User: What chemical problem does this site on Herbaspirillum UDP-glucose 4-epimerase pose for an antibody Fv?

Target: MQAPVHHQEQYKGFHISLRCSGAQGLWEVSDVHIAHGSAMAPALFPRRQLPGRFESAGLAIERGMGWARAVIDNLDPALDGERTAS

Starting Fv: VH: QVQLVQSGAEVKKPGASVKVSCKASGYTFTGYFMNWVRQAPGQGLEWMGDIFPKLGDAQYDKKFQGRVTMTRDTSISTAYMELSRLRSDDTAVYYCARQSRSLVSAGGLDVWGQGTTVTVSS VL: DIQMTQSPSFLSASVGDRVTITCRASQGISSELAWYQQKPEKAPKRLIYAASNLDSGVPSRFSGSGSGTEFTLTISSLQPEDFATYYCQQGYSTPYTFGQGTKLEIK

Backbone model:
């Protein structure tokens, strides 16, 4: 059993945190956390795992980062009824 | 006005499938997770899964894995939930609900459809 | 999965009473908790998000508090229209999970 691999990256003012878990030579994105500004901020949506198994932690990270960036790129800037003015 | 309008009631036999639609209006459909929640008669609320309409990626609660499919048609701002191999204990009201969000919180489910009653009986 | 436990399951109170409903999470959820009101044959309506933020149009007699694992919903002066079932729900991680509900009866 492999220890989990963590990856963190800033993207367009958002902090992306991934945890990738490996078993029997296959890896998955076991947690995705996206927050505005810093890892200490509340998540924009509930934490979740992503589908898919990969031959390496690097490939799982690539999948998770691709997904997270795509979500961030398609967020509606107007958050109806819950918007906090900056 | 943000609004979710669901398709009408369904009566099904065990073993059949049902597909419920949820038409969104008054907001950018593709920018919010859409959720499906059901409620059996006299029971509490049960989350079934969600979908991100821009990407079409869906996630399901494990108790529905293999029987539920969540899809959408972004051209008509409509989400769908299909449940297959129906059993009598799938009799419930099925709701679509929009995931809210803010820069400080995930926020929960801020807008709900009116519900679609699905009755499964032999 | 995060389990949410509400108490009490049933509550009977008079108009004007202060009512408190509690919700406990099986693990820490920070402040990612919402409260919903559901009247018979209606969809749930969100009252409170992020533990303590009141939704627009919700009467000020409703308030929420708590963080971590223990949360409360308070109705400061019960009105006849408040008879309903109330649910808490954690939004920390999927799957979303709800408390079993608290049915509030007004006398």
């Amino acid at each position: 059993m492999q220890a989990p691999v963590h990856h963190q990256e800033q993207y367009k003012g958002f902090h992306i945190s991934l945890r990738c878990s490996g078993a029997q030579g296959l890896w998955e994105v076991s947690d995705v956390h996206i927050a505005h500004g810093s890892a200490m901020a509340p998540a924009l949506f509930p934490r979740r795992q992503l589908p898919g198994r990969f031959e390496s932690a690097g490939l799982a990270i690539e999948r998770g980062m691709g997904w997270a960036r795509a979500v961030i790129d398609n967020l509606d800037p107007a958050l109806d009824g819950e918007r906090t003015a900056s | 006005q943000v609004q979710l309008v669901q398709s009408g009631a369904e009566v099904k036999k065990p073993g059949a499938s049902v597909k419920v639609s949820c038409k969104a209006s008054g907001y950018t459909f593709t920018g919010y997770f859409m959720n499906w929640v059901r409620q059996a008669p006299g029971q509490g609320l049960e989350w079934m899964g969600d979908i991100f309409p821009k990407l079409g990626d869906a996630q399901y609660d494990k108790k529905f894995q293999g029987r539920v499919t969540m899809t959408r048609d972004t051209s008509i701002s409509t989400a769908y939930m299909e449940l297959s191999r129906l059993r009598s204990d799938d009799t419930a009201v099925y709701y679509c609900a929009r995931q809210s969000r803010s820069l400080v919180s995930a926020g929960g489910l801020d807008v709900w459809g009116q519900g679609t009653t699905v009755t499964v009986s032999s | 999965d995060i389990q949410m436990t509400q108490s009490p399951s049933f509550l009977s109170a008079s108009v004007g009473d202060r009512v408190t409903i509690t919700c406990r999470a099986s693990q820490g959820i920070s402040s990612e908790l919402a409260w919903y009101q559901q009247k018979p044959e209606k969809a749930p309506k969100r009252l409170i998000y992020a533990a303590s933020n009141l939704d627009s149009g919700v009467p000020s007699r409703f308030s929420g508090s708590g963080s971590g694992t223990e949360f409360t919903l308070t109705i400061s002066s019960l009105q006849p229209e408040d008879f309903a079932t109330y649910y808490c729900q954690q939004g920390y991680s999927t799957p979303y999970t709800f408390g079993q509900g608290t049915k509030l009866e007004i006398k």

Model: The site mixes nonpolar side chains with charged and polar groups across helices and loops, so a binder must cover greasy surface while satisfying the polar groups it buries. All structures and binding outcomes here are computed, not measured. Antibody residues are marked heavy or light and numbered sequentially along each chain; the rest are the target's. Each candidate is compared with the parent, the best design so far.

User: Does mutating heavy Asp50 to Leu and heavy Phe52 to Trp improve binding?

Model: No, predicted binding is far worse. No reliable pose emerges. Leucine cannot keep heavy Asp50's salt bridge to Arg48, and tryptophan may crowd Val71 and Asn74, where heavy Phe52 rests.

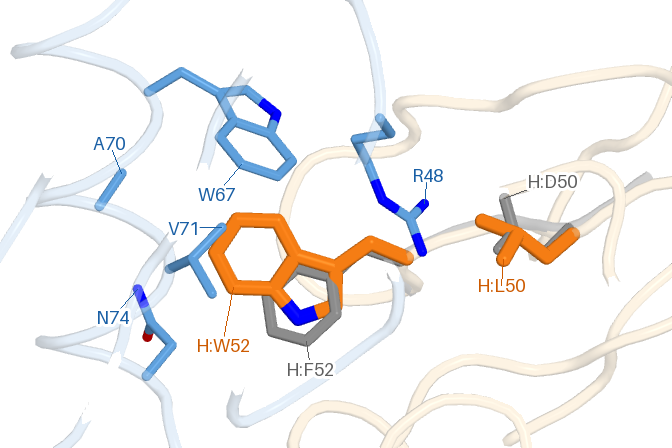
Heavy Asp50 to Leu and Phe52 to Trp, overlaid on the parent's pose near Arg48, Val71 and Asn74, with old side chains gray, new ones orange and target residues blue. Throughout, dashed lines are the polar contacts of just the one model drawn; a bond that most other predictions lack is treated as absent in the text.

User: How does heavy Ser105 to Trp with light Ser93 to Gly stack up against the parent?

Model: Behind it, as modelled. The tryptophan meets Pro42, which serine only grazed, but glycine gives up light Ser93's contact with Arg47. The pose shifts, and heavy Ala106 leaves Phe45.

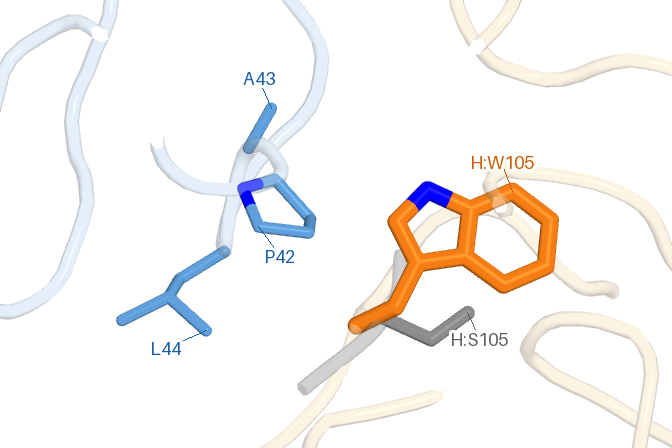
Heavy Ser105 to Trp beside Pro42, Ala43 and Leu44.

User: How would heavy Gln99 to Arg and Ser100 to Thr change the interaction?

Model: They are predicted to weaken it greatly. In CDR-H3, heavy Gln99 lies against Pro46 and heavy Ser100 brushes Glu82. Arginine's charge may suit the nonpolar proline poorly, but there is no dependable pose to check.

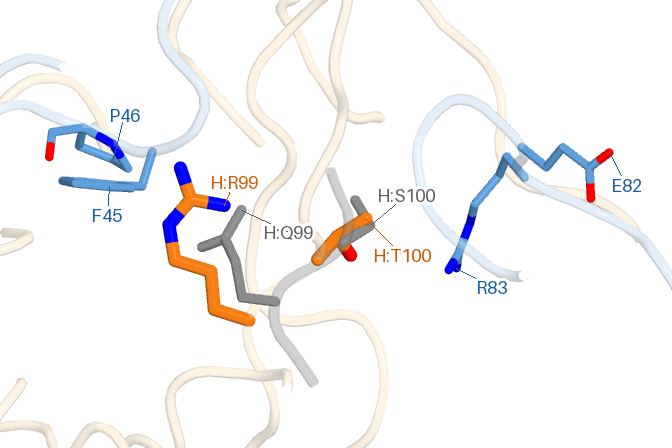
Heavy Gln99 to Arg and Ser100 to Thr near Phe45, Pro46 and Glu82.

User: Is heavy Gln99 to Thr with Gly107 to Asn expected to enhance or reduce affinity?

Model: It is expected to do neither, so the parent stays. Asparagine reaches Phe45 and Pro46, but the shorter threonine hardly meets Pro46, and heavy Ala106 loses Phe45 and its backbone hydrogen bond to Ala43. Gains and losses seem to cancel.

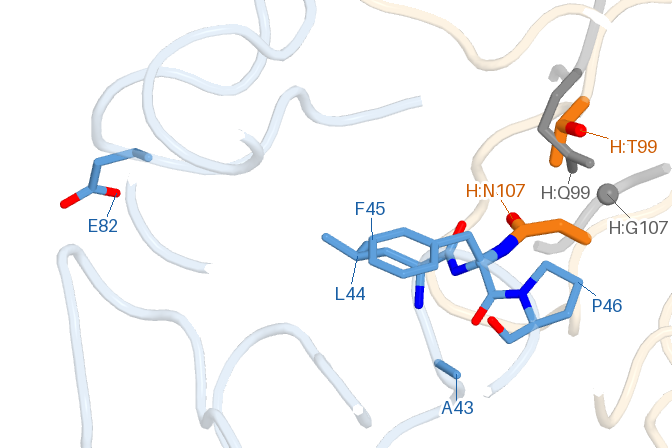
Heavy Gln99 to Thr and Gly107 to Asn beside Ala43, Phe45 and Pro46.

User: Does heavy Gly31 to Ser with Phe52 to Tyr improve binding?

Model: Yes, predicted binding improves, and both mutations carry forward. Where glycine made little contact, the CDR-H1 serine hydrogen-bonds to Asn74's backbone and touches Asp76. The CDR-H2 tyrosine keeps Val71 and adds a hydrogen bond to Asn74. Heavy Thr30 and Tyr32 gain bonds to Asn74 and Asp76 respectively, and heavy Leu103 reaches Phe14. Together, the hydroxyls appear to satisfy this polar patch.

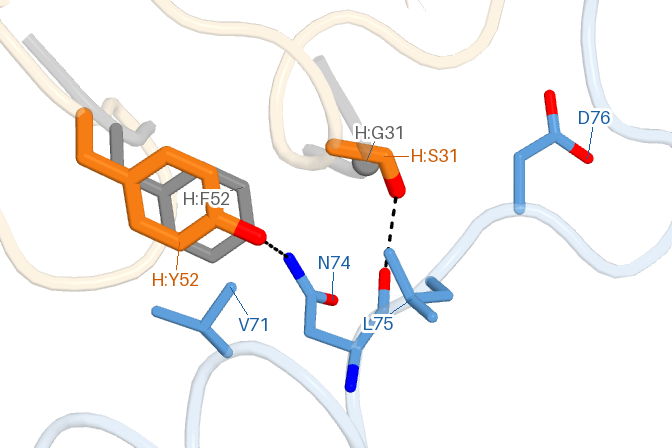
Heavy Gly31 to Ser and Phe52 to Tyr near Val71, Asn74 and Asp76.

User: How does heavy Ser31 to Thr with Leu55 to Val compare with the parent?

Model: Far behind it in predicted binding. Threonine touches Asn74 without serine's hydrogen bond, and heavy Tyr32 loses Asp76. Valine gives up Ala70 and only skims Trp67. Branching near the backbone may fit poorly at either position.

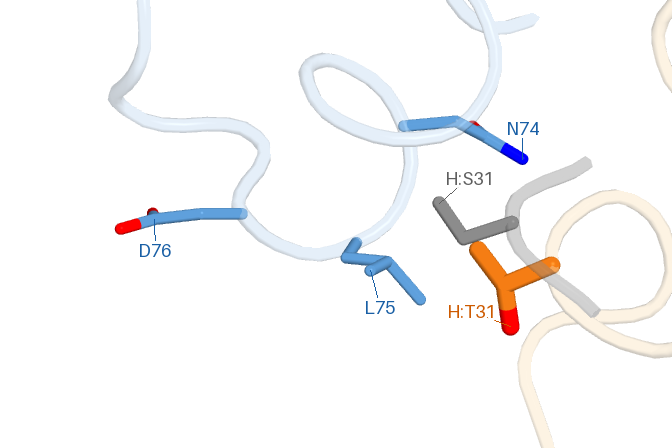
Heavy Ser31 to Thr beside Asn74, Leu75 and Asp76.

User: How would heavy Ala106 to Phe and light Thr94 to Asp change the interaction?

Model: They would weaken it, by prediction. Phenylalanine meets Pro46 instead of Ala43 and Phe45. Aspartate lies against Arg48 and keeps the backbone pairing with Arg47, but loses threonine's second bond there. The pose shifts, perhaps to fit the ring: light Tyr96 gains a bond to Arg47, while heavy Tyr32 and Asp57 lose theirs to Asp76 and Trp67.

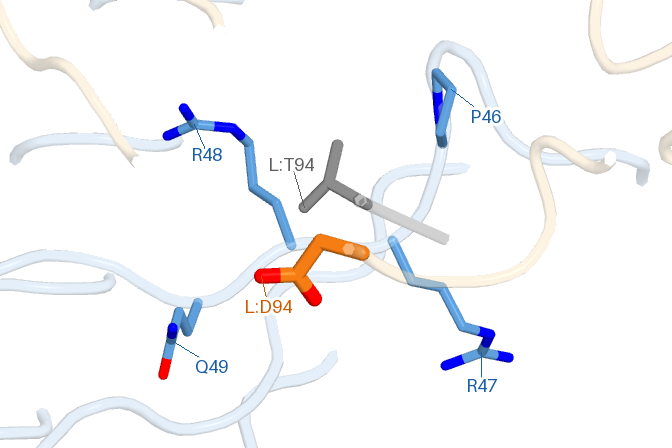
Light Thr94 to Asp beside Arg47 and Arg48.

User: Should heavy Lys54 to His with light Glu32 to Leu enhance or reduce affinity?

Model: It is expected to reduce it sharply. Histidine still touches Asn74, and leucine loses only faint contacts with Pro42 and Ala43, so local changes explain little. Elsewhere, lost hydrogen bonds to Asp76 and Ala43 may outweigh new packing against Glu82 and Leu44.

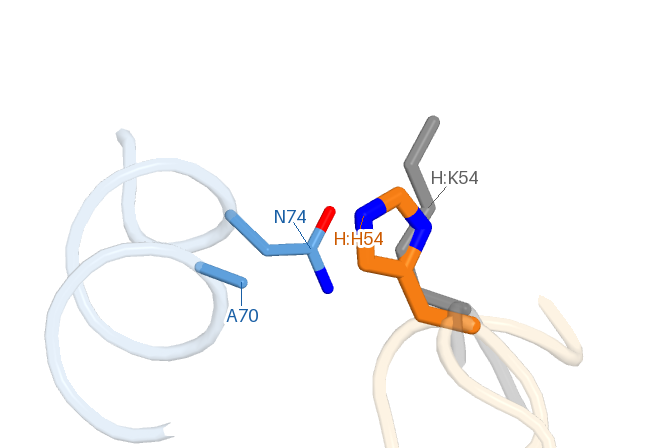
Heavy Lys54 to His near Ala70 and Asn74.

User: Does mutating both heavy Leu55 and heavy Leu103 to Lys improve binding?

Model: No, modelled binding is worse. Heavy Lys55 trades Ala70 for Trp67, and heavy Lys103 leaves Phe14 and His36 for Glu82 without forming a salt bridge. The charges probably repay too little for the lost leucine packing.

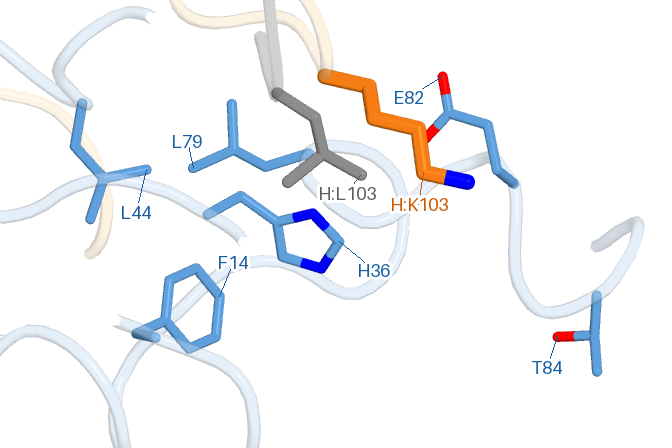
Heavy Leu103 to Lys among Phe14, His36 and Glu82.

User: How does the candidate with heavy Ser105 to Pro and Ala106 to Leu stack up?

Model: Far behind the parent, as computed. Proline meets Pro42, and leucine keeps the Ala43 bond while covering Leu44, Phe45 and Pro46. However, heavy Tyr32 loses Asp76 and heavy Leu103 loses His36, suggesting that extra packing here disturbs the fit elsewhere.

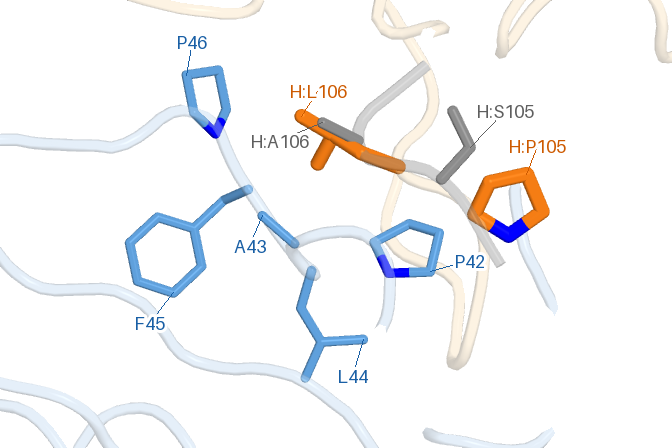
Heavy Ser105 to Pro and Ala106 to Leu along Pro42 through Pro46.

User: How would heavy Arg101 to Ile and Gly107 to Pro change the interaction?

Model: They are predicted to strengthen it, and both join the parent. Isoleucine exchanges arginine's Leu75 contact for Leu44 and Leu79. Proline covers Leu44 and Phe45, where glycine had no lasting contact. Heavy Ser102 gains a hydrogen bond to Glu82, although heavy Ala106 releases Ala43 and Phe45. Nonpolar side chains plausibly suit this greasy patch, and proline may stiffen CDR-H3.

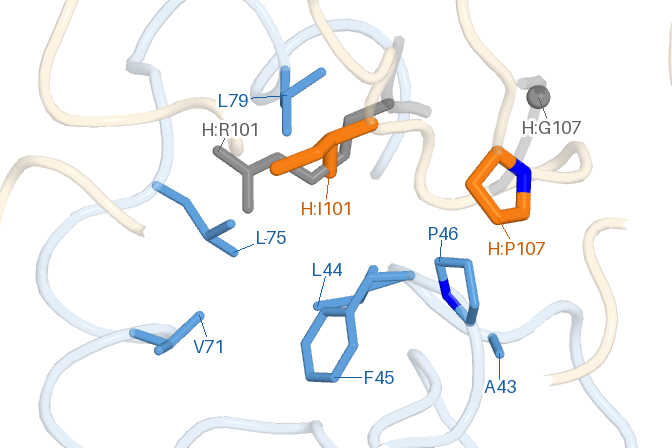
Heavy Arg101 to Ile and Gly107 to Pro near Leu44, Phe45, Leu75 and Leu79.

User: Is heavy Phe33 to Tyr with Gln99 to Tyr expected to raise or lower affinity?

Model: It is expected to lower it greatly. Heavy Tyr33 keeps Phe45 and Arg48 but loses Trp67. Heavy Tyr99 retains Phe45 and Pro46, while heavy Ser102 and Leu103 let go of Glu82. The added bulk may displace CDR-H3.

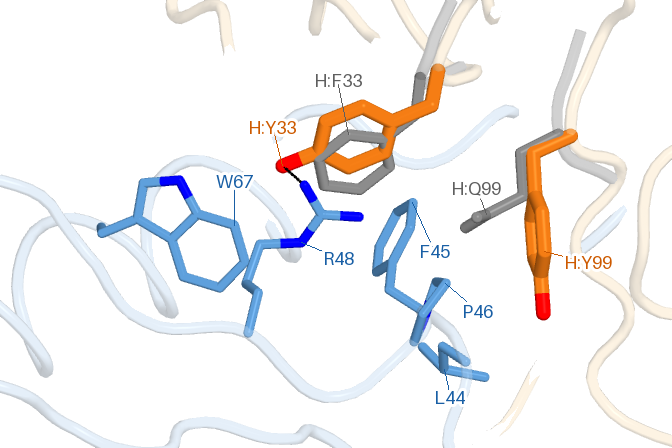
Heavy Phe33 to Tyr and Gln99 to Tyr near Phe45, Pro46, Arg48 and Trp67.

User: Does heavy Phe33 to Tyr with Asp50 to Ser improve binding?

Model: No, predicted binding is much worse, with no trustworthy pose. Serine removes the charge pairing with Arg48, and tyrosine adds a hydroxyl to a ring nestled among Phe45, Arg48 and Trp67. Either could be responsible.

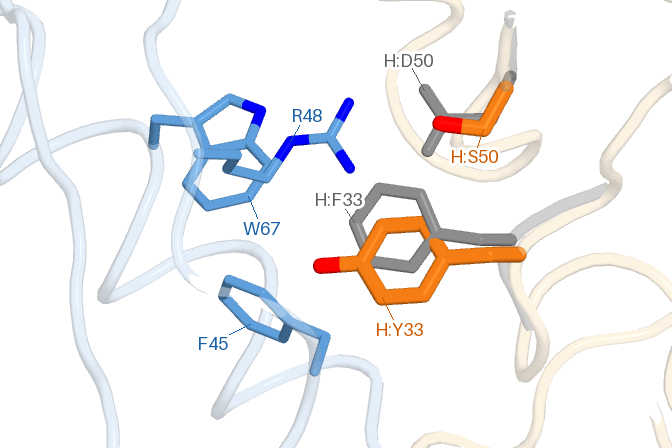
Heavy Phe33 to Tyr and Asp50 to Ser, overlaid on the parent's pose near Phe45, Arg48 and Trp67.

User: How does heavy Gln99 to Leu with light Tyr96 to Leu fare against the parent?

Model: Ahead of it in predicted binding, so both are kept. The partners are unchanged: heavy Leu99 touches Phase45 and Pro46, and light Leu96 touches Pro46. Contacts alone do not explain the gain, though leucines may avoid burying polar groups against these nonpolar rings.

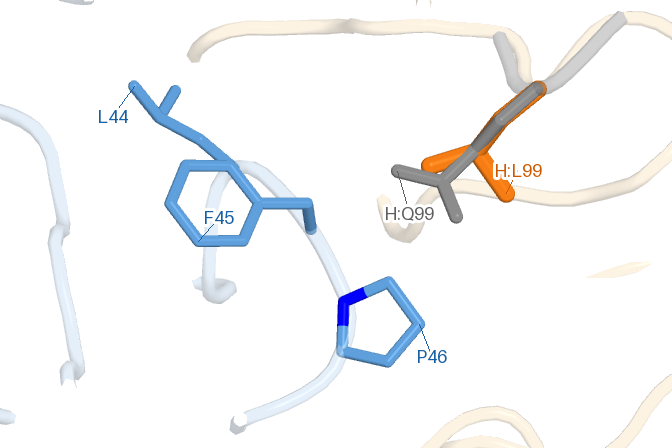
Heavy Gln99 to Leu beside Leu44, Phe45 and Pro46.

User: How would heavy Lys54 to Pro and Ser105 to Pro change the interaction?

Model: They would weaken it, as modelled. Heavy Pro54 still touches Asn74, heavy Pro105 meets Pro42, and heavy Ser31 gains a bond to Asp76's backbone. But heavy Thr30 and Tyr52 lose their bonds to Asn74, and heavy Ser102 its bond to Glu82. The prolines may constrain their loops unfavorably.

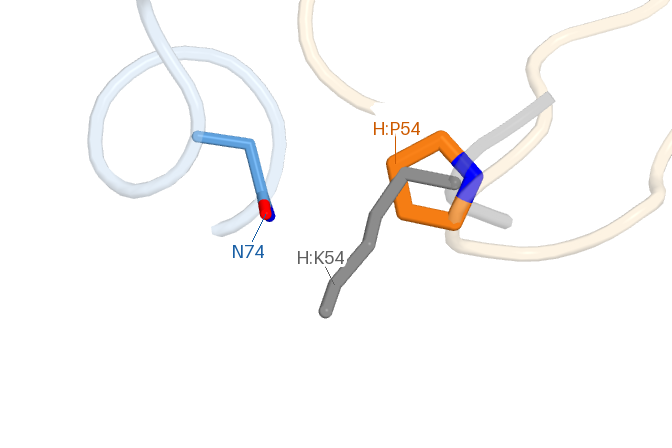
Heavy Lys54 to Pro beside Asn74.

User: Which design is best overall?

Model: The one combining heavy Gly31 to Ser, Phe52 to Tyr, Gln99 to Leu, Arg101 to Ile and Gly107 to Pro with light Tyr96 to Leu. It is predicted to bind far better than the start, with a confidently modelled interface.

Its sequence: VH: QVQLVQSGAEVKKPGASVKVSCKASGYTFTSYFMNWVRQAPGQGLEWMGDIYPKLGDAQYDKKFQGRVTMTRDTSISTAYMELSRLRSDDTAVYYCARLSISLVSAPGLDVWGQGTTVTVSS VL: DIQMTQSPSFLSASVGDRVTITCRASQGISSELAWYQQKPEKAPKRLIYAASNLDSGVPSRFSGSGSGTEFTLTISSLQPEDFATYYCQQGYSTPLTFGQGTKLEIK

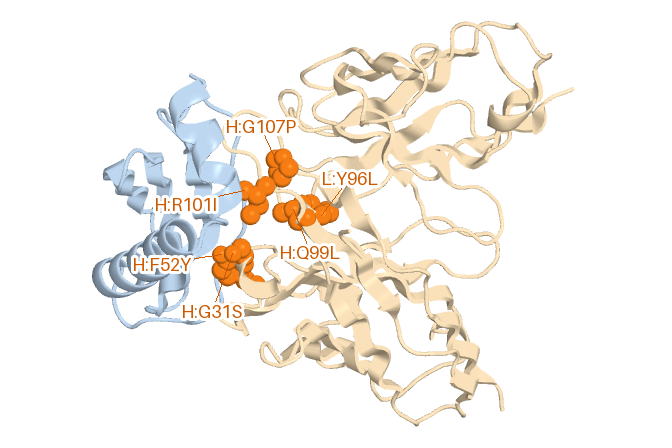
The final complex, with the target pale blue, the binder pale orange and mutated side chains as orange spheres.

User: What does this target want from a binder?

Model: The predictions favor moderately sized nonpolar side chains over Leu44, Phe45, Pro46 and Leu79: heavy Leu99, Ile101 and Pro107, plus light Leu96. Around Asn74 and Asp76, they favor hydroxyls from heavy Ser31, Tyr32 and Tyr52. They also favor keeping heavy Asp50 paired with Arg48, heavy Phe33 against Phe45 and Trp67, heavy Leu103 against Phe14 and His36, heavy Ser102 bonded to Glu82, and the backbones of light Tyr92 and Thr94 paired with Arg47.

Mutations come in pairs, so individual blame is uncertain. Still, the predictions argue against removing the acid at heavy 50, tyrosine at heavy 33, arginine or tyrosine at heavy 99, lysine at heavy 55 and 103, and extra bulk at heavy 105 or 106.